# Fitting a nanobody to the helical surface of a DUF6017 domain

A largely nonpolar protein surface offers few polar groups to fix a partner's orientation, so a binder must displace water from it without leaving gaps or creating clashes. The site considered here, on the DUF6017 domain-containing protein of *Faecalibacterium prausnitzii*, posed this problem across its helices and adjoining loops.

Target sequence: MLLRACPDDEDTIYQIVDLLVDTCSTKRKLLRVAGDDKPAEVVRSRFMKLNADHIRFVLKCLAESTAPVRNIKQYLLAALYNAPTTMQRYYQNQTNHDLLNRG

Starting nanobody sequence: QVQLVETGGGLVQPGGSLRLSCAASGFTGVLDVVGWARQVPGKGLEWVSYINIVGSAYYQSSVKGRFTISRDNAKSTVYLQMNSLKPEDTAVYYCARGSQLRGVRRGGLPFEYWGQGTQVTVSS

All structures were modelled, and every verdict on binding was a prediction drawn from the computed interface, not a measurement. Residues were numbered sequentially along each chain, without an antibody scheme. Each step was compared with the baseline, the best design up to that point.

## Hydrophobic contacts across the binding loops

The first step, Val54→Arg in CDR2, gave a poorer predicted binder. Valine had rested against target Ile13, Ala52 and Ile55, a nonpolar patch probably ill suited to a long, charged side chain. The variant could not be placed reliably, and valine stayed.

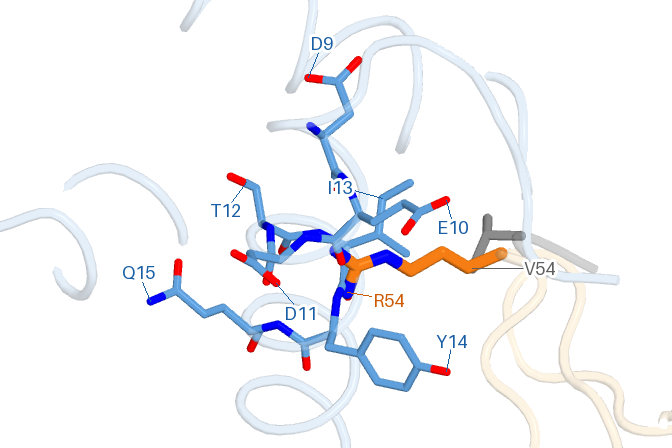
Val54→Arg overlaid on the earlier pose near target Ile13 and Tyr14, with the old side chain gray, the new one orange and target residues blue. The close-ups each come from a single predicted structure, whose polar contacts are dashed; the text goes by what most predictions agree on, which may be fewer bonds.

Pairing Leu31→Phe in CDR1 with Ser56→Ile in CDR2 also made a poorer predicted binder. Leucine had contacted target Leu20, and serine target Tyr14. Added bulk may have disturbed either contact, but the pose was uncertain and the effects inseparable. Neither substitution was kept.

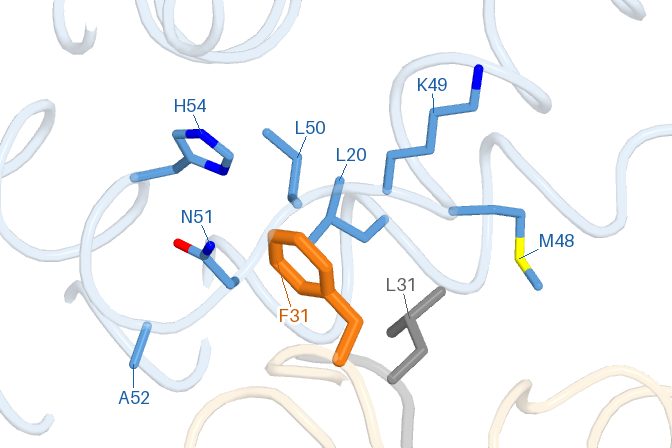
Leu31→Phe overlaid on the earlier pose near target Leu20, Met48 and Leu50.

With Thr28→Glu in CDR1 and Gln100→Leu in CDR3, the nanobody became a better predicted binder, and both entered the baseline. Glutamate, like threonine, only grazed target Leu50 and Asn51, and it also brushed target Ala52. Leucine replaced a polar amide against target Val21, plausibly a closer chemical match, although this step could not apportion the credit.

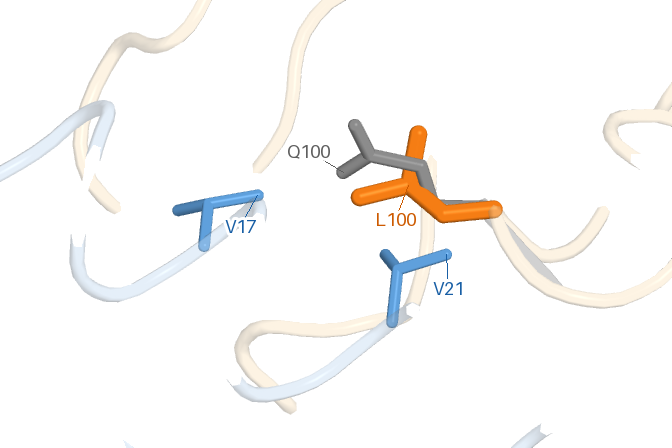
Gln100→Leu beside target Val17 and Val21.

Val54→Phe in CDR2 produced a far poorer predicted binder and was dropped. Valine's fit against target Ile13, Ala52 and Ile55 gave way to no dependable arrangement. Since phenylalanine is also nonpolar, size or shape was the likely difficulty.

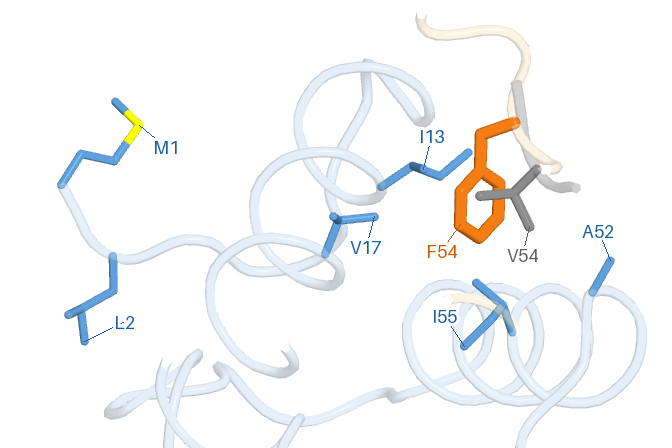
Val54→Phe among target Leu2, Ile13, Ala52 and Ile55.

The CDR1 substitution Val30→Ile yielded a poorer predicted binder. Isoleucine preserved the main-chain hydrogen bond to target Leu50 and the packing on target Leu50 and Ile55, but exchanged target Asn51 for Val17. These contacts did not readily explain the decline, though the extra carbon may have crowded the site. Valine was retained.

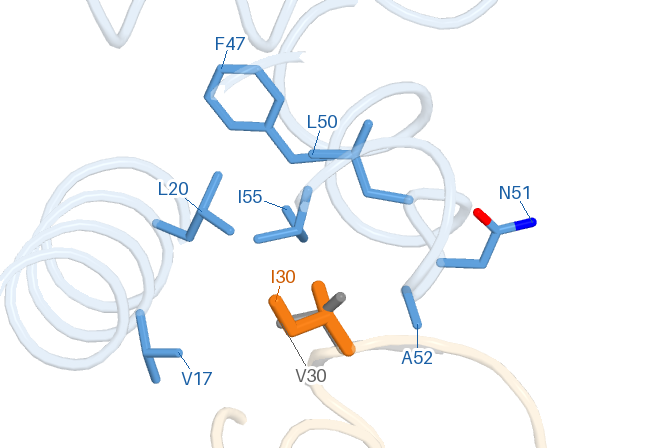
Val30→Ile with target Val17, Leu50, Asn51 and Ile55.

## Along the target helix from Tyr14 to Val21

Ser56→Gly in CDR2 left a far poorer predicted binder, which was set aside. Serine had lain against target Tyr14, whereas the variant had no well-defined placement. Glycine removes the side chain and frees the backbone, and either effect could have unsettled the loop.

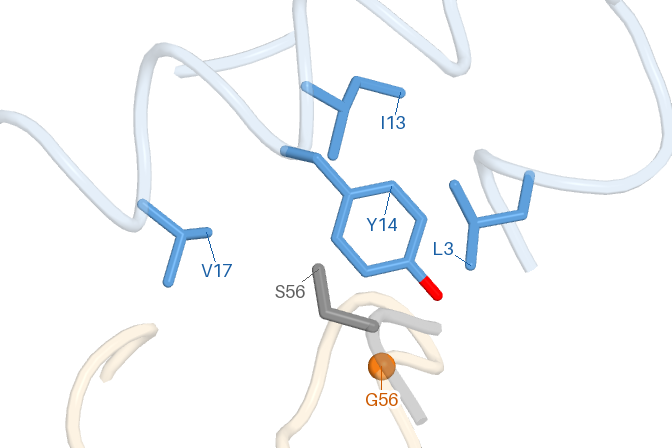
Ser56→Gly near target Ile13, Tyr14 and Val17.

At the same position, Ser56→Val gave a better predicted binder and was carried forward. Valine kept the contact with target Tyr14 and reached target Val17, although the backbone hydrogen bond from binder Ala57 to that tyrosine disappeared. Burying a compact nonpolar group apparently outweighed the loss. The similar isoleucine had been tried only alongside Leu31→Phe, so it did not contradict this reading.

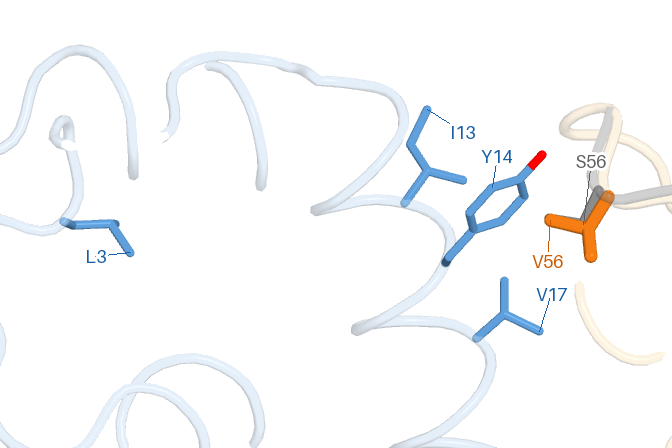
Ser56→Val near target Ile13, Tyr14 and Val17.

After Leu100→Thr in CDR3, the design was a far poorer predicted binder, so leucine remained. Threonine still met target Val21, but binder Leu31 lost its contact with target Met48, and binder Val54 its contact with target Ile55. The shorter, more polar side chain may have covered the helix less well and let the nanobody shift.

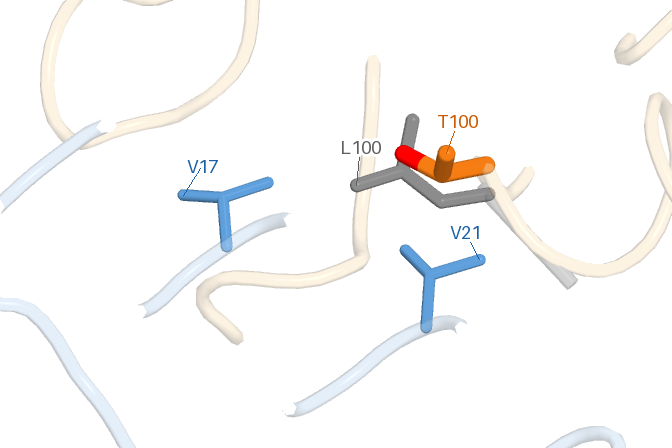
Leu100→Thr beside target Val17 and Val21.

Asn52→Leu in CDR2 likewise resulted in a far poorer predicted binder and was discarded. Asparagine had only skimmed target Val17, while leucine packed against it, so the contacts alone did not account for the result. The amide may have helped to shape the binder's own loop.

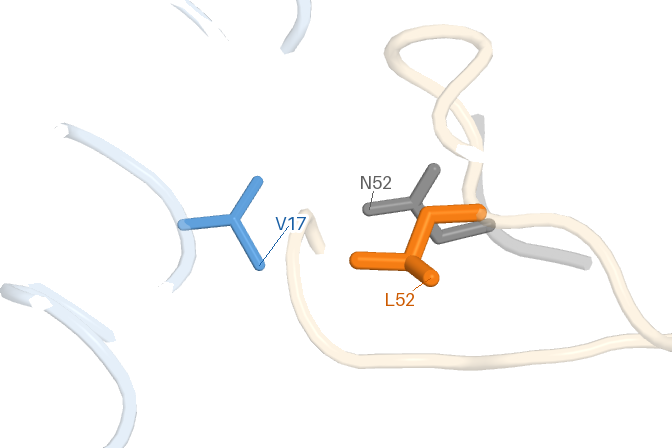
Asn52→Leu next to target Val17.

Tyr58→His in CDR2 made a comparable predicted binder, leaving the baseline unchanged. Although tyrosine had leaned on target Tyr14 in the starting design, by now it merely brushed target Val17. Histidine made no lasting contact, and there was apparently little to lose.

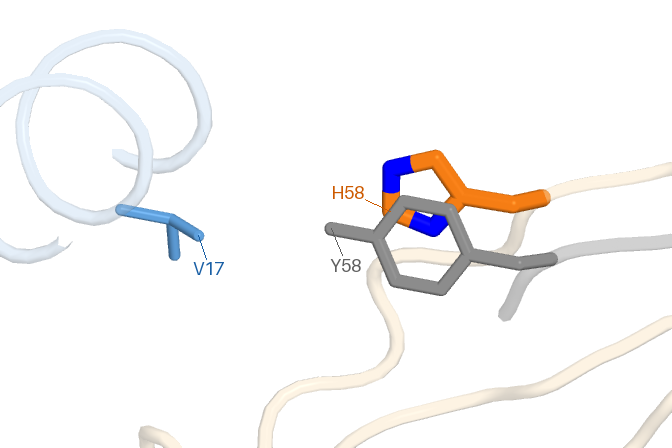
Tyr58→His near target Val17.

## CDR3 and CDR2 in and around the contact surface

Leu109→Met in CDR3 produced a better predicted binder and joined the baseline. Neither side chain consistently touched the target, and binder Val56 ceased to pack against target Val17. The contacts left the gain unexplained, although an indirect effect on CDR3 conformation was possible.

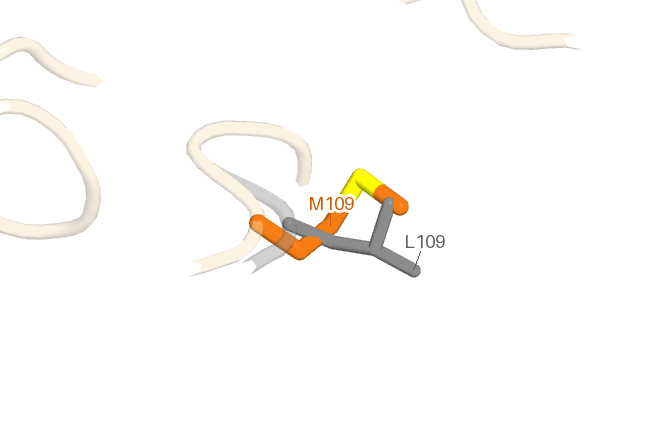
Leu109→Met, with no target residue near enough to be drawn.

Together, Asn52→Asp in CDR2 and Leu101→Thr in CDR3 gave a far poorer predicted binder, and neither was adopted. Aspartate, like asparagine, scarcely reached target Val17. Leucine had packed against target Val21 and Cys24, whereas threonine only grazed target Cys24, Ser25 and Met48. Elsewhere, binder Val54 traded target Ala52 for Ile13, and binder Arg105 gained a salt bridge to target Asp18. Lost nonpolar packing, a new charge near a hydrophobic residue, or both could have been responsible.

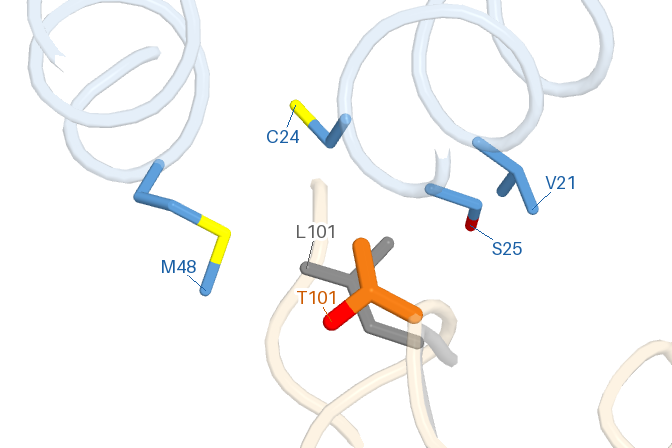
Leu101→Thr with target Val21, Cys24, Ser25 and Met48.

The Val54→Tyr variant in CDR2 was a far poorer predicted binder and was not kept. Valine had nestled against target Leu2, Ala52 and Ile55, with a main-chain hydrogen bond to target Leu3. Tyrosine packed only on target Ile13. New contacts from binder Leu31, Ser99 and Leu101 to target Phe47, Met48 and Arg44, respectively, did not compensate. As with arginine and phenylalanine, the side chain seemed too large for this patch.

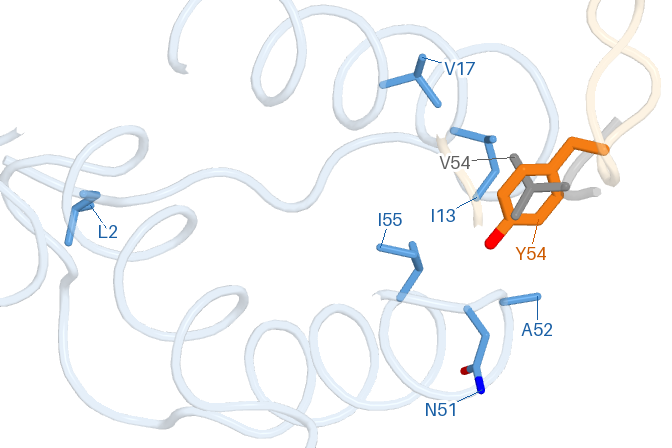
Val54→Tyr among target Leu2, Ile13, Ala52 and Ile55.

## CDR3 and the residues near the target's loops

Arg106→Ser in CDR3 made neither a better nor a poorer predicted binder, and arginine stayed. Neither residue engaged the target persistently, which suggested that this charge contributed little.

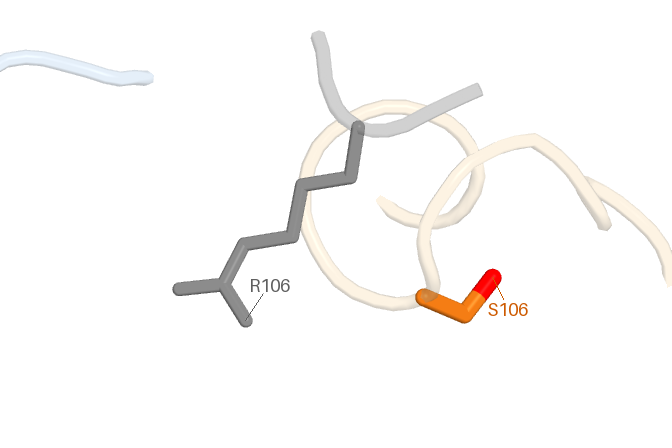
Arg106→Ser, with the old binder overlaid on the new pose and no target residue near enough to be drawn.

With Glu28→Gln in CDR1, the nanobody was about as good a predicted binder as the baseline, which kept glutamate. Both residues lightly touched target Leu50, Asn51 and Ala52. The negative charge therefore appeared dispensable, hinting without proof that Gln100→Leu had driven the earlier paired gain.

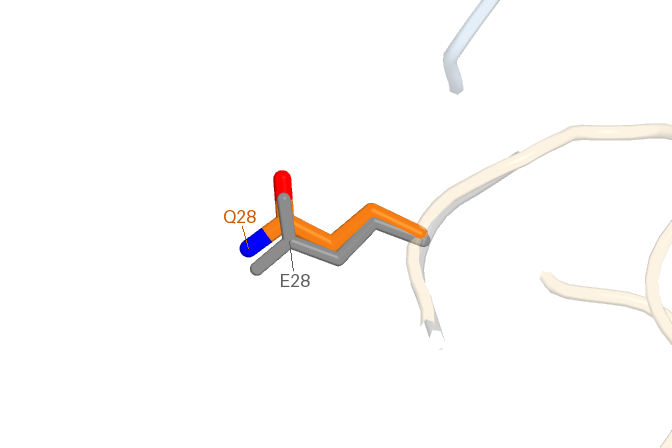
Glu28→Gln, with no target residue within drawing distance.

Gly55→Phe in CDR2 gave a roughly equivalent predicted binder, and glycine was retained. Glycine had skimmed target Met1 and Leu3, while the ring found no stable contact. Binder Val54 lost its packing on target Leu2 and its hydrogen bond to target Leu3 but gained target Ile13, and binder Val56 regained target Val17. These shifts may have offset one another.

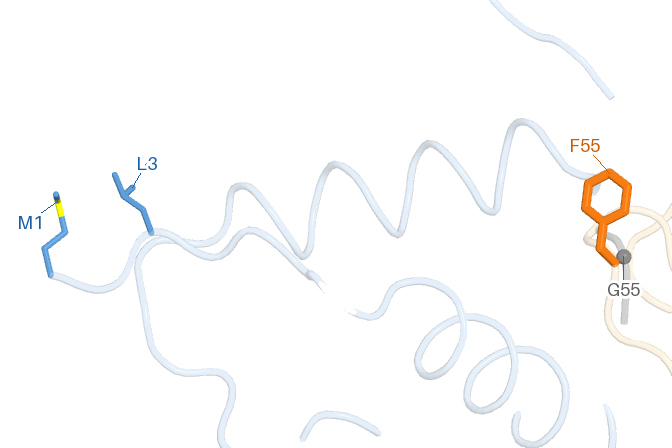
Gly55→Phe near target Met1 and Leu3.

## The interface as a whole

The highest-ranked design combined Thr28→Glu, Ser56→Val, Gln100→Leu and Leu109→Met. It was a far better predicted binder than the starting nanobody, and its interface was modelled with confidence.

Final sequence: QVQLVETGGGLVQPGGSLRLSCAASGFEGVLDVVGWARQVPGKGLEWVSYINIVGVAYYQSSVKGRFTISRDNAKSTVYLQMNSLKPEDTAVYYCARGSLLRGVRRGGMPFEYWGQGTQVTVSS

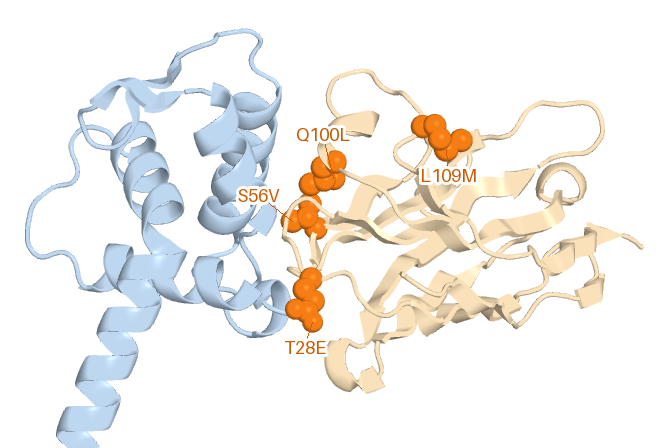
The final complex, with the target pale blue, the binder pale orange and side chains that differ from the start as orange spheres.

In this model, binder Val30, Ile53 and Val54 covered the target region from Leu50 to Ile55, and the two valines formed main-chain hydrogen bonds to target Leu50 and Leu3, respectively. Binder Leu31, Leu100, Leu101 and Arg105 converged on target Val21, with the arginine also forming a salt bridge to target Asp22. Binder Val56 met target Tyr14, and framework Arg71 lay against target Met1.

The predictions thus favored aliphatic side chains sized to each patch: valine at binder positions 30, 54 and 56, and leucine at 100. They also supported leucine at 31 and 101, though these were varied only in pairs. Asparagine at 52 and methionine at 109 were preferred for reasons the contacts did not reveal, while positions 28, 55, 58 and 106 tolerated the single substitutions tried. The changes to avoid, by these predictions, were bulky residues at 54, isoleucine at 30, leucine at 52, glycine at 56 and threonine at 100.